The target is a histidine phosphatase family protein from Paenibacillaceae.

Target sequence: MTIFYLVRHGEPDWGLKEERNLKGAMRDYVPLTAQGVIQAEQVLDTNSDLVNCEVIISSPYTRSLQTAAIINRGLGKPLQVEFDLHEWTPDNWQAATVNEIEELWRDYMEHGGCYPSGEIKLWESRENLLNRTSQVLKKYVNHSKVMVVCHGMVIATLMQLISEDVQLCGVYEYALNP

Starting antibody Fv, numbered sequentially along each chain: VH: QVQLQESGPGLVAPSQSLSITCTVSGFSVEFDPVNWVRQPPGKGLEWLGMIMLLDVTYYNSALKSRLSISKDNSKSQVFLKMNSLHTDDTARYYCARQEVRSGFYWGQGTTLTVSS VL: DIVLTQSPASLSASVGETVTITCRASGNVGKFLAWYQQKQGKSPQLLVYYTSRLFDGVPSRFSGSGSGTQYSLKINSLQPEDFGSYYCQHGSTFPYTFGGGTKLEIK

The two are predicted to dock like this:
Amino acid sequence: MTIFYLVRHGEPDWGLKEERNLKGAMRDYVPLTAQGVIQAEQVLDTNSDLVNCEVIISSPYTRSLQTAAIINRGLGKPLQVEFDLHEWTPDNWQAATVNEIEELWRDYMEHGGCYPSGEIKLWESRENLLNRTSQVLKKYVNHSKVMVVCHGMVIATLMQLISEDVQLCGVYEYALNP
Amino acid sequence: QVQLQESGPGLVAPSQSLSITCTVSGFSVEFDPVNWVRQPPGKGLEWLGMIMLLDVTYYNSALKSRLSISKDNSKSQVFLKMNSLHTDDTARYYCARQEVRSGFYWGQGTTLTVSS
Amino acid sequence: DIVLTQSPASLSASVGETVTITCRASGNVGKFLAWYQQKQGKSPQLLVYYTSRLFDGVPSRFSGSGSGTQYSLKINSLQPEDFGSYYCQHGSTFPYTFGGGTKLEIK
């Protein structure tokens, strides 16, 4: 049996994204805010079972890696990057503005994450997100406990939650039974 | 459109085994959780278990020793098996797609009678 | 296991009245509470999920509310088609459980 501890990253510095007019993949390089660092530092205080994780895996995005690095400061566990743990992509890394991204998110929600018959949308489908993230988890089923630092949409979709209720640095258990 | 259809034996003798098939369309059984629920005649709803992504299963603890849930992604089917049937297992059996944790979209159900 | 206690167990009301059905959980279920309507001989139909979100096609006279351990389903301006049984269900932890049901009779 493998227990995956899914951890949402701390607060990202979206202000830097707007200040520098970051586009495409550059939006995912912003660091955590000072509050985001504090959130990450407090994860083990309220989630002591995480100390028993054998490995930490993280999304490639800065906010996730920084969160993982901060948590691991007290643990010293192997840390691996898994590209396919990246957040839901609204725009296939192509949209130019925050307003365009918000419209894509709204369209995703209106369609329940599914493409209309015969259409392909710019936003990533729910099924594609589930497929790529679950393939990552399959790679680690030979461990007993795995920490997974990732994103709100990834956690919500795997856990059948509403994404707005996934807390920054919240910890969610996803157990695979033998 | 999402549809779920249960099919089962209808009548089974005590101590035998039950097998019910849920055939779905409009969604993928690989990715979406499917739950099983039963309802004895004139009584309330009892959750039996679920199967989800990576074939992860959860069961009602009181029935766990007698239950098995599996699926065939290529046939869009989910299976409920129950051993050592008793007359009080007589109920309508439903499969349901889970939208979020606590939002079920139900099939029509199939009635099982356990009688000697 | 979390026990859901519905009240009342049965209820009679006239068309046009407003009724409230309650569901109390033995532990915190957060927002993971759903309501179903079941007409005699039919499968349950989702009304409300995530405590307060109306399922597509459900009339706006239905509303859900609550938090923690106390939840309600409210039906404004009852219609003849609203009679039947109502169930709450939580998805907070395993096992999922249902309330005992509320039978609504229109009179």
């Amino acid at each position: 049996m493998t227990i995956f501890y899914l951890v949402r990253h701390g607060e990202p510095d979206w202000g830097l994204k707007e200040e520098r007019n970051l586009k495409g993949a550059m939006r995912d390089y912003v660091p955590l805010t000072a509050q985001g660092v504090i959130q990450a530092e407090q994860v083990l205080d309220t989630n002591s079972d995480l100390v028993n994780c054998e490995v930490i895996i993280s999304s490639p995005y800065t906010r996730s890696l920084q969160t993982a690095a901060i948590i691991n400061r007290g643990l010293g566990k192997p840390l691996q990057v898994e590209f396919d743990l990246h957040e839901w992509t609204p725009d296939n890394w192509q949209a130019a503005t925050v307003n365009e991204i918000e419209e894509l998110w709204r369209d995703y929600m209106e369609h329940g994450g599914c493409y209309p018959s015969g259409e392909i949308k710019l936003w990533e489908s729910r099924e594609n997100l589930l497929n790529r993230t679950s393939q990552v988890l399959k790679k680690y089923v030979n461990h007993s406990k795995v920490m997974v630092v990732c994103h709100g949409m990834v956690i919500a979709t795997l856990m059948q939650l509403i994404s707005e209720d996934v807390q920054l640095c919240g910890v969610y258990e996803y157990a695979l039974n033998p | 459109q999402v549809q779920l259809q249960e099919s089962g034996p209808g009548l089974v003798a005590p101590s035998q085994s039950l097998s019910i098939t849920c055939t779905v369309s409009g969604f993928s059984v690989e990715f979406d959780p499917v739950n099983w629920v039963r309802q004895p005649p004139g009584k309330g709803l009892e959750w039996l278990g679920m199967i989800m992504l990576l074939d992860v299963t959860y069961y009602n603890s009181a029935l766990k020793s007698r239950l098995s849930i599996s699926k065939d992604n290529s046939k869009s089917q989910v299976f409920l098996k129950m051993n050592s049937l008793h007359t009080d297992d007589t109920a309508r059996y439903y499969c349901a797609r889970q939208e979020v944790r606590s939002g079920f979209y139900w099939g029509q159900g199939t009635t099982l009678t356990v009688s000697s | 296991d979390i026990v859901l206690t519905q009240s009342p167990a049965s209820l009679s009301a006239s068309v046009g009245e407003t009724v409230t059905i309650t569901c109390r959980a033995s532990g915190n279920v957060g927002k993971f509470l759903a309501w179903y309507q079941q007409k005699q001989g039919k499968s349950p139909q989702l009304l409300v999920y995530y405590t307060s979100r109306l399922f597509d096609g459900v009339p706006s006279r239905f509303s859900g509310s609550g938090s923690g351990t106390q939840y309600s389903l409210k039906i404004n301006s009852l219609q003849p088609e609203d009679f039947g049984s109502y169930y709450c269900q939580h998805g907070s932890t395993f096992p999922y459980t249902f309330g005992g049901g509320t039978k609504l009779e229109i009179k």

All structures and binding effects described here are computed predictions, not measurements.

## Mutant 1

VH Tyr58, in CDR-H2, only grazes target Ala175. What does mutating tyrosine 58 to phenylalanine do to target engagement?

Result: Much weaker predicted engagement, so the starting design remains the template for further mutations. The mutant cannot be placed reliably on the target. The hydroxyl may matter more than its faint contact suggests.

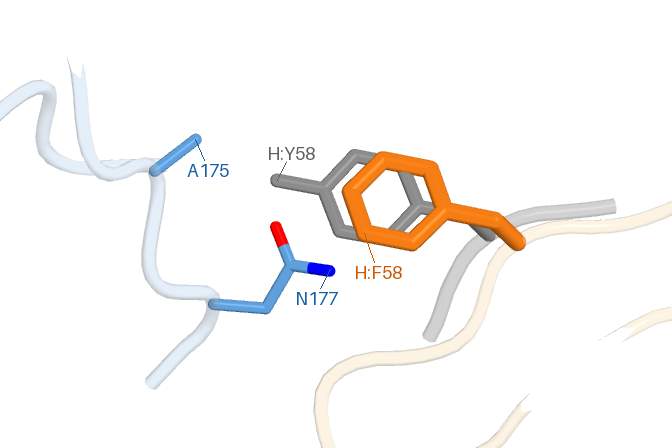
VH tyrosine 58 to phenylalanine near target Ala175 and Asn177, with the old side chain gray, the new one orange and target residues blue. Dashes in these pictures mark polar contacts in a single prediction; the text goes by what most predictions agree on, which may be fewer bonds.

## Mutant 2

VH Met52, in CDR-H2, rests against target Tyr174. In which direction does methionine 52 to glutamine push binding?

Result: Downward, by prediction, and the template stays. No dependable binding mode emerges. A polar amide is probably a poorer partner for the aromatic ring than methionine's thioether.

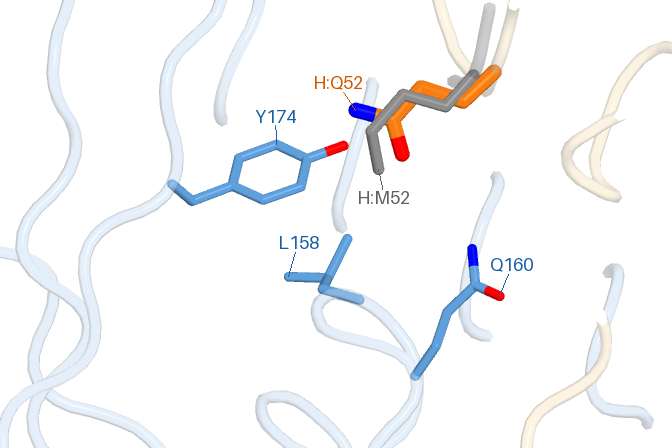
VH methionine 52 to glutamine, with target Leu158, Gln160 and Tyr174.

## Mutant 3

VH Phe104, in CDR-H3, makes no lasting target contact. Is phenylalanine 104 to asparagine enhancing, neutral or detrimental for affinity?

Result: Strongly enhancing, as computed, and this mutant becomes the template. VH Asn104 also stays off the target, but contacts with target Gln160 change. VH Gln98 and the VH Val100 backbone now hydrogen-bond to it, while VH Arg101 loses its packing and backbone bond there. The benefit seems indirect, perhaps through a resettled loop.

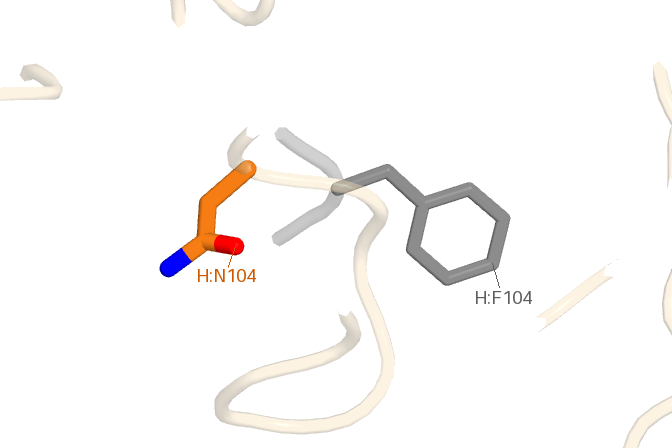
VH phenylalanine 104 to asparagine, with no target residue near enough to show.

## Mutant 4

VH Pro33, in CDR-H1, lies against target Gln160. What follows for engagement from proline 33 to serine?

Result: Far weaker engagement is expected, and proline stays. The bound arrangement becomes uncertain. Proline's ring may supply both a packing surface and a backbone restraint that serine lacks.

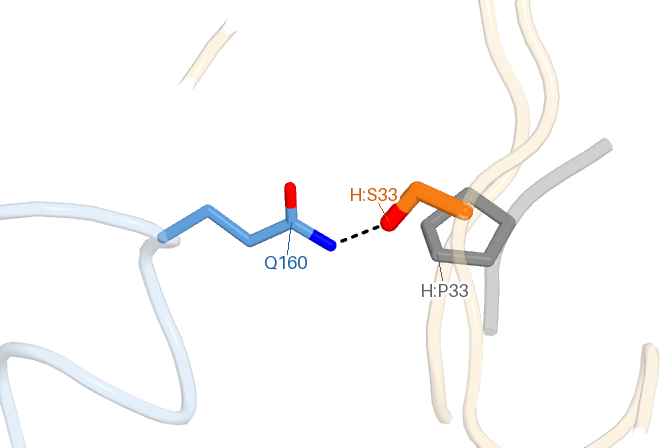
VH proline 33 to serine, with target Gln160.

## Mutant 5

VH Arg101, in CDR-H3, hydrogen-bonds to the backbone of target Met159. Which way does arginine 101 to tyrosine move binding?

Result: Sharply downward in the prediction, so the template is unchanged. No convincing complex is found. Tyrosine probably cannot reach the backbone carbonyl as the long, flexible arginine does.

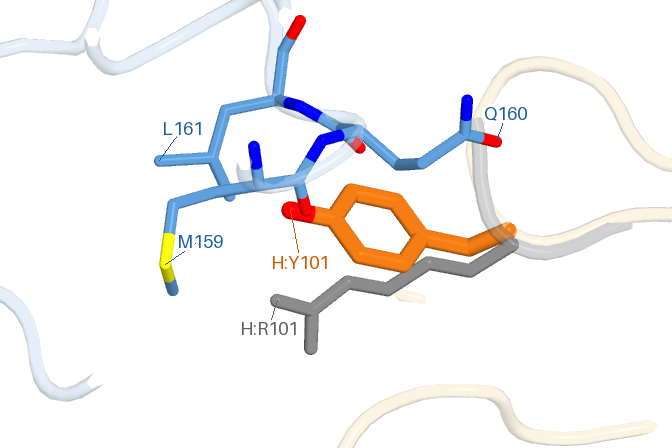
VH arginine 101 to tyrosine, overlaid on the template's pose, with target Met159, Gln160 and Leu161.

## Mutant 6

VH Glu30, in CDR-H1, brushes target Asn131. Does glutamate 30 to tyrosine enhance affinity, leave it alone or harm it?

Result: It harms predicted affinity and is dropped. The tyrosine skims target Asn131, Ser134, Gln135 and Lys138 without packing firmly. These light contacts do not clearly explain the loss.

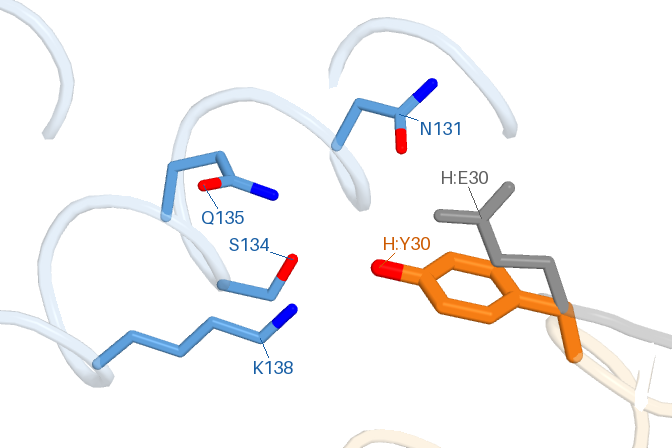
VH glutamate 30 to tyrosine, with target Asn131, Ser134, Gln135 and Lys138.

## Mutant 7

VL Tyr50, in CDR-L2, contacts target Ile162 and Asp165, hydrogen-bonding to the latter. How does tyrosine 50 to arginine affect engagement?

Result: Little change is predicted, and tyrosine stays. Arginine still meets target Ile162 and forms a salt bridge with Asp165, while VH Arg101 regains packing against target Gln160. However, VL Lys31 loses its bridge to that aspartate, VL Arg53 leaves target Ile162, and VH Tyr58 loses a hydrogen bond the template makes to the target's Ala175 backbone. Gains and losses plausibly cancel.

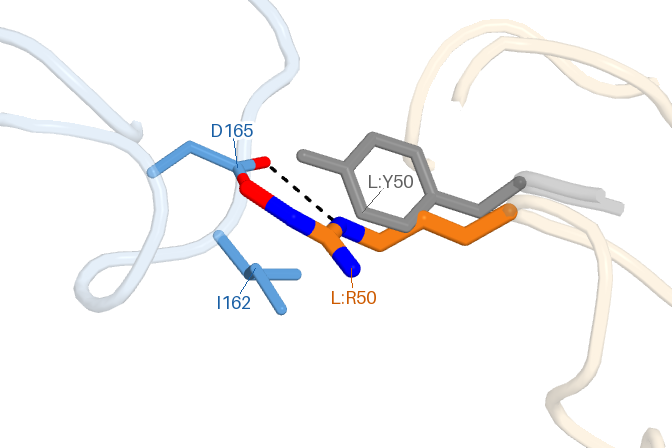
VL tyrosine 50 to arginine, with target Ile162 and Asp165.

## Mutant 8

VH Leu54, in CDR-H2, nestles against target Ser134 and Leu176. In which direction does leucine 54 to phenylalanine push binding?

Result: Downward, as modelled, so leucine stays. The ring keeps both contacts and adds target Lys138, but the bond from VH Tyr58 to the target's Ala175 backbone disappears. A different shape here may disturb the loop's fit.

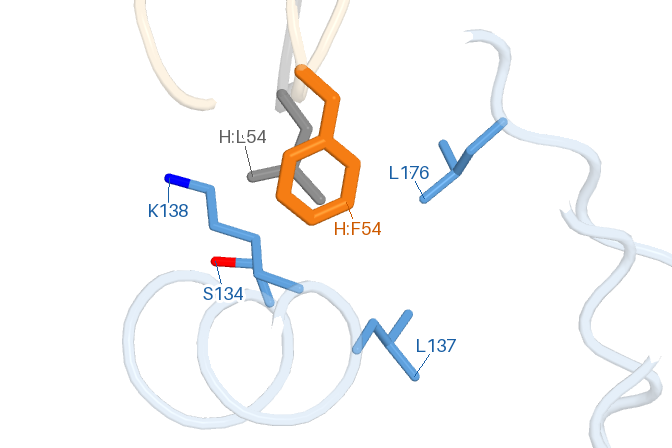
VH leucine 54 to phenylalanine, with target Ser134, Leu137, Lys138 and Leu176.

## Mutant 9

VH Leu54 still touches target Ser134 and Leu176 in the template. Is leucine 54 to valine enhancing, neutral or detrimental?

Result: Severely detrimental to computed affinity, and it is discarded. The binder has no trustworthy placement. Valine is shorter and branches nearer the backbone, and with phenylalanine also losing, the site appears to prefer leucine's particular shape.

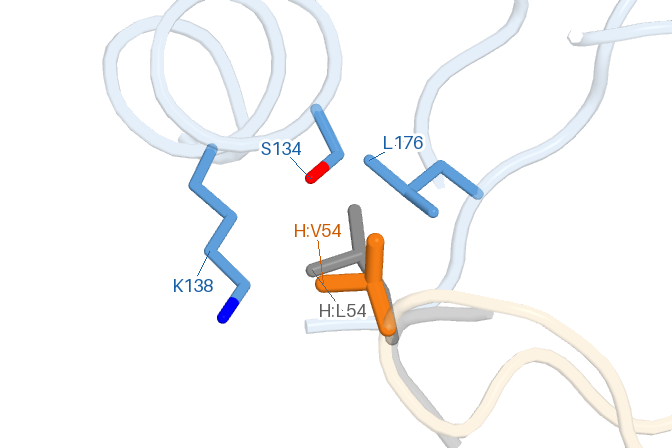
VH leucine 54 to valine, with target Ser134, Lys138 and Leu176.

## Mutant 10

VH Val56, in CDR-H2, leans on target Leu176. What is the consequence of valine 56 to serine for engagement?

Result: Much stronger predicted engagement, making this the new template. Serine keeps the contact and hydrogen-bonds to the backbone of target Asn177. That asparagine also gains bonds from the VH Thr57 backbone and packing from VH Tyr58, although VH Leu54 leaves target Leu176. A small polar residue probably lets the two backbones pair.

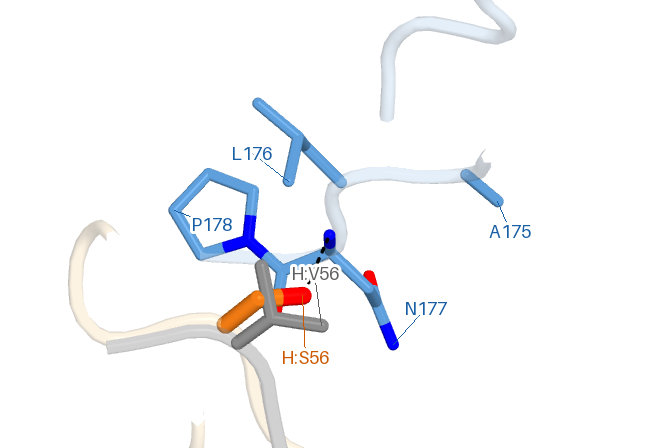
VH valine 56 to serine, with target Ala175, Leu176, Asn177 and Pro178.

## Mutant 11

VH Val100, in CDR-H3, touches target Ile162 and hydrogen-bonds through its backbone to target Gln160. Where does valine 100 to tyrosine take binding?

Result: Upward, by prediction, and the mutation joins the template. The ring spans target Gln160, Leu161 and Ile162. The VH Arg101 backbone now bonds to target Gln160, and VL Lys31 and VL Tyr50 gain packing against target Asp165 and Leu161, respectively. Broader coverage of this target loop likely explains the gain.

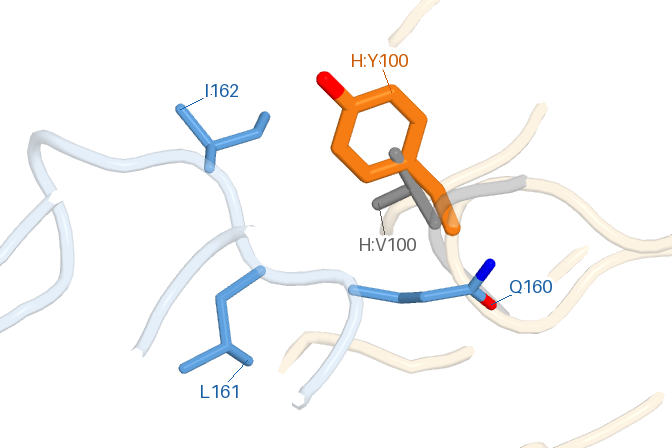
VH valine 100 to tyrosine, with target Gln160, Leu161 and Ile162.

## Mutant 12

VH Arg101 now hydrogen-bonds to the target's Met159 backbone and Gln160. How would you classify the effect of arginine 101 to glycine on affinity?

Result: Highly detrimental in the prediction, so arginine stays. Glycine holds no stable contact, VH Gln98 loses its bond to target Gln160, and VL Tyr50 leaves target Leu161. Since tyrosine also fares badly here, arginine's reach and hydrogen bonding seem to anchor the loop.

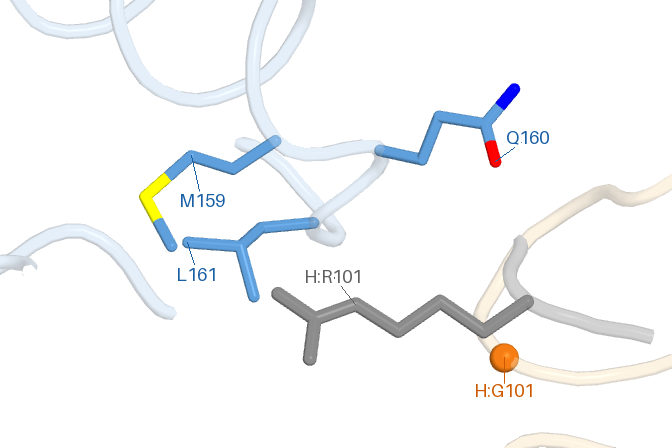
VH arginine 101 to glycine, with target Met159, Gln160 and Leu161.

## Mutant 13

VH Phe31, in CDR-H1, lies across target Glu127, Leu130 and Asn131. What does phenylalanine 31 to serine do to engagement?

Result: Weaker engagement is expected, and the template stands. Serine retains only target Leu130, while VH Tyr100 trades packing against target Gln160 for a backbone hydrogen bond. Serine is probably too small to cover this helix face.

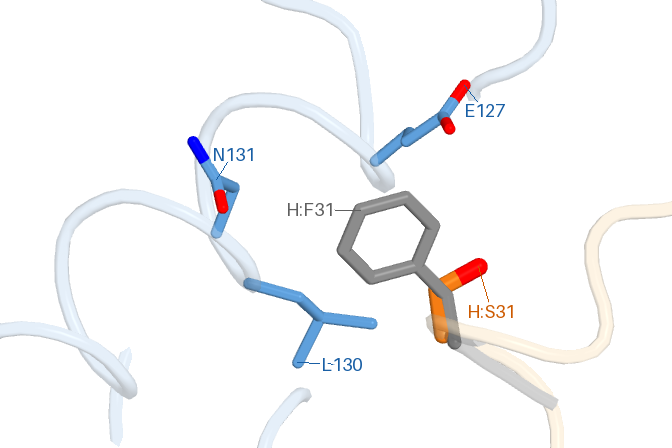
VH phenylalanine 31 to serine, with target Glu127, Leu130 and Asn131.

## Mutant 14

VL Lys31, in CDR-L1, sits against target Asp165 and forms a salt bridge with it. Which way does lysine 31 to alanine push binding?

Result: Nowhere much; predicted binding stays about level, and lysine is kept. Alanine makes no persistent contact, and VH Tyr100 stops packing against target Gln160. The bridge may contribute little, as is common where water competes for charged groups.

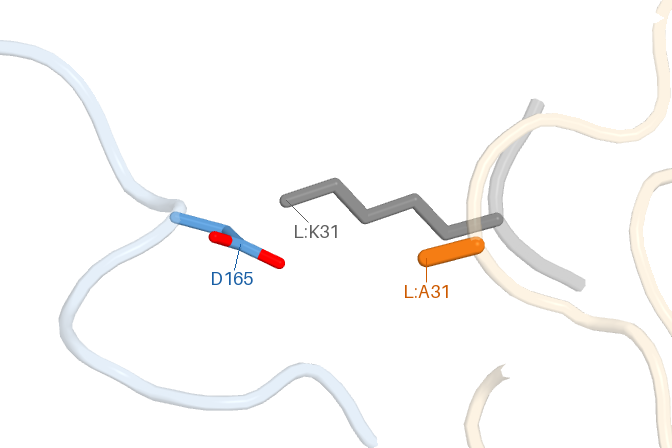
VL lysine 31 to alanine, with target Asp165.

## Mutant 15

VH Ser56 touches target Leu176 and bonds to the target's Asn177 backbone. Is serine 56 to leucine enhancing, neutral or detrimental?

Result: Detrimental to modelled affinity, so serine stays. Leucine still meets target Leu176, but the bonds from VH positions 56 and 57 to target Asn177 vanish, and VH Met52 leaves target Tyr174. A new VH Tyr100 backbone bond to target Gln160 does not compensate. Like valine, leucine lacks a hydroxyl and may obstruct backbone pairing.

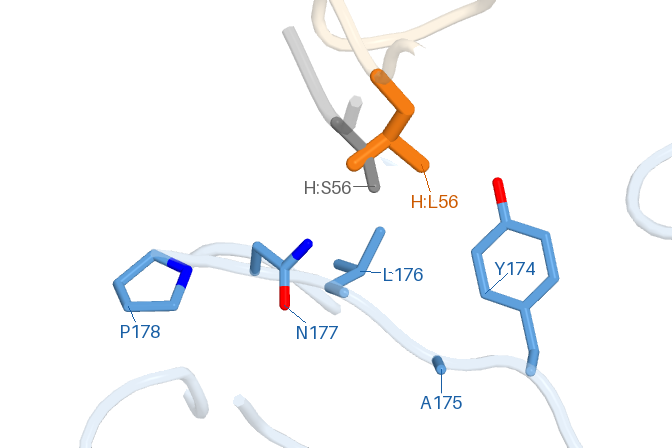
VH serine 56 to leucine, with target Tyr174 through Pro178.

## Mutant 16

VH Asp32, in CDR-H1, forms a salt bridge with target Arg126. How does engagement respond to aspartate 32 to asparagine?

Result: Essentially no change is predicted, and aspartate stays. Asparagine and the VH Phe31 backbone hydrogen-bond to target Arg126, which no longer sits close to the like-charged VH Arg97. These changes may offset losing the bridge and the packing of VH Tyr100 against target Gln160.

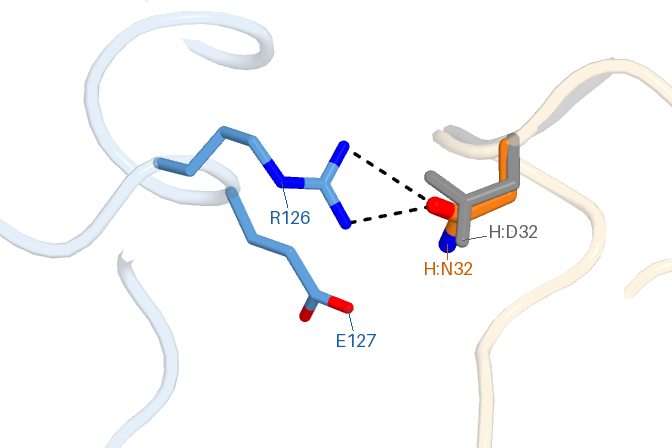
VH aspartate 32 to asparagine, with target Arg126 and Glu127.

## Mutant 17

VH Tyr100 covers target Gln160, Leu161 and Ile162. In which direction does tyrosine 100 to phenylalanine push binding?

Result: Computed binding roughly stays put, and the template keeps tyrosine. Phenylalanine covers the same residues, suggesting that the ring matters and the hydroxyl adds little.

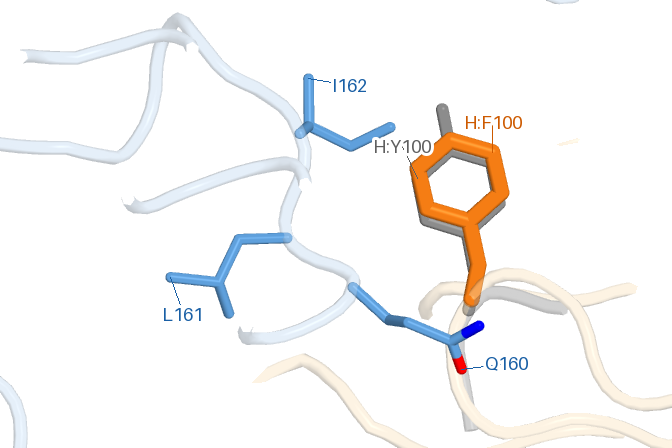
VH tyrosine 100 to phenylalanine, with target Gln160, Leu161 and Ile162.

## Which design comes out best?

Mutant 11 does, with far better predicted binding than the start and a confidently modelled interface. It carries three VH mutations: phenylalanine 104 to asparagine, valine 56 to serine and valine 100 to tyrosine.

Final sequence: VH: QVQLQESGPGLVAPSQSLSITCTVSGFSVEFDPVNWVRQPPGKGLEWLGMIMLLDSTYYNSALKSRLSISKDNSKSQVFLKMNSLHTDDTARYYCARQEYRSGNYWGQGTTLTVSS VL: DIVLTQSPASLSASVGETVTITCRASGNVGKFLAWYQQKQGKSPQLLVYYTSRLFDGVPSRFSGSGSGTQYSLKINSLQPEDFGSYYCQHGSTFPYTFGGGTKLEIK

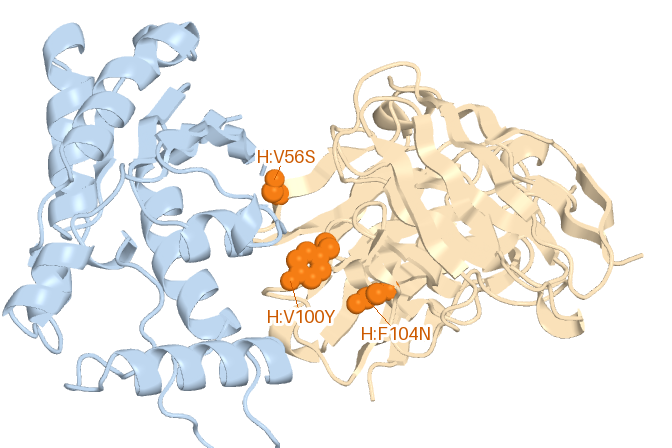
The whole final complex, with the target pale blue, the binder pale orange and side chains that differ from the start as orange spheres.

## What does this target want from a binder?

Along target Met159 to Ile162, the predictions favor an aromatic ring at VH 100, arginine at VH 101 and proline at VH 33, supported indirectly by asparagine at VH 104. Along target Tyr174 to Asn177, they favor methionine at VH 52, tyrosine with its hydroxyl at VH 58, and a small polar serine at VH 56 that appears to permit backbone pairing. The target helix bearing Leu130 and Ser134 is best matched by phenylalanine at VH 31 and leucine at VH 54.

The salt bridges to target Arg126 and Asp165 each look dispensable, and VL 50 accepts tyrosine or arginine. The predictions argue against branched hydrophobic side chains at VH 56, resizing VH 54, shrinking VH 31, placing tyrosine at VH 30 or giving up VH Arg101.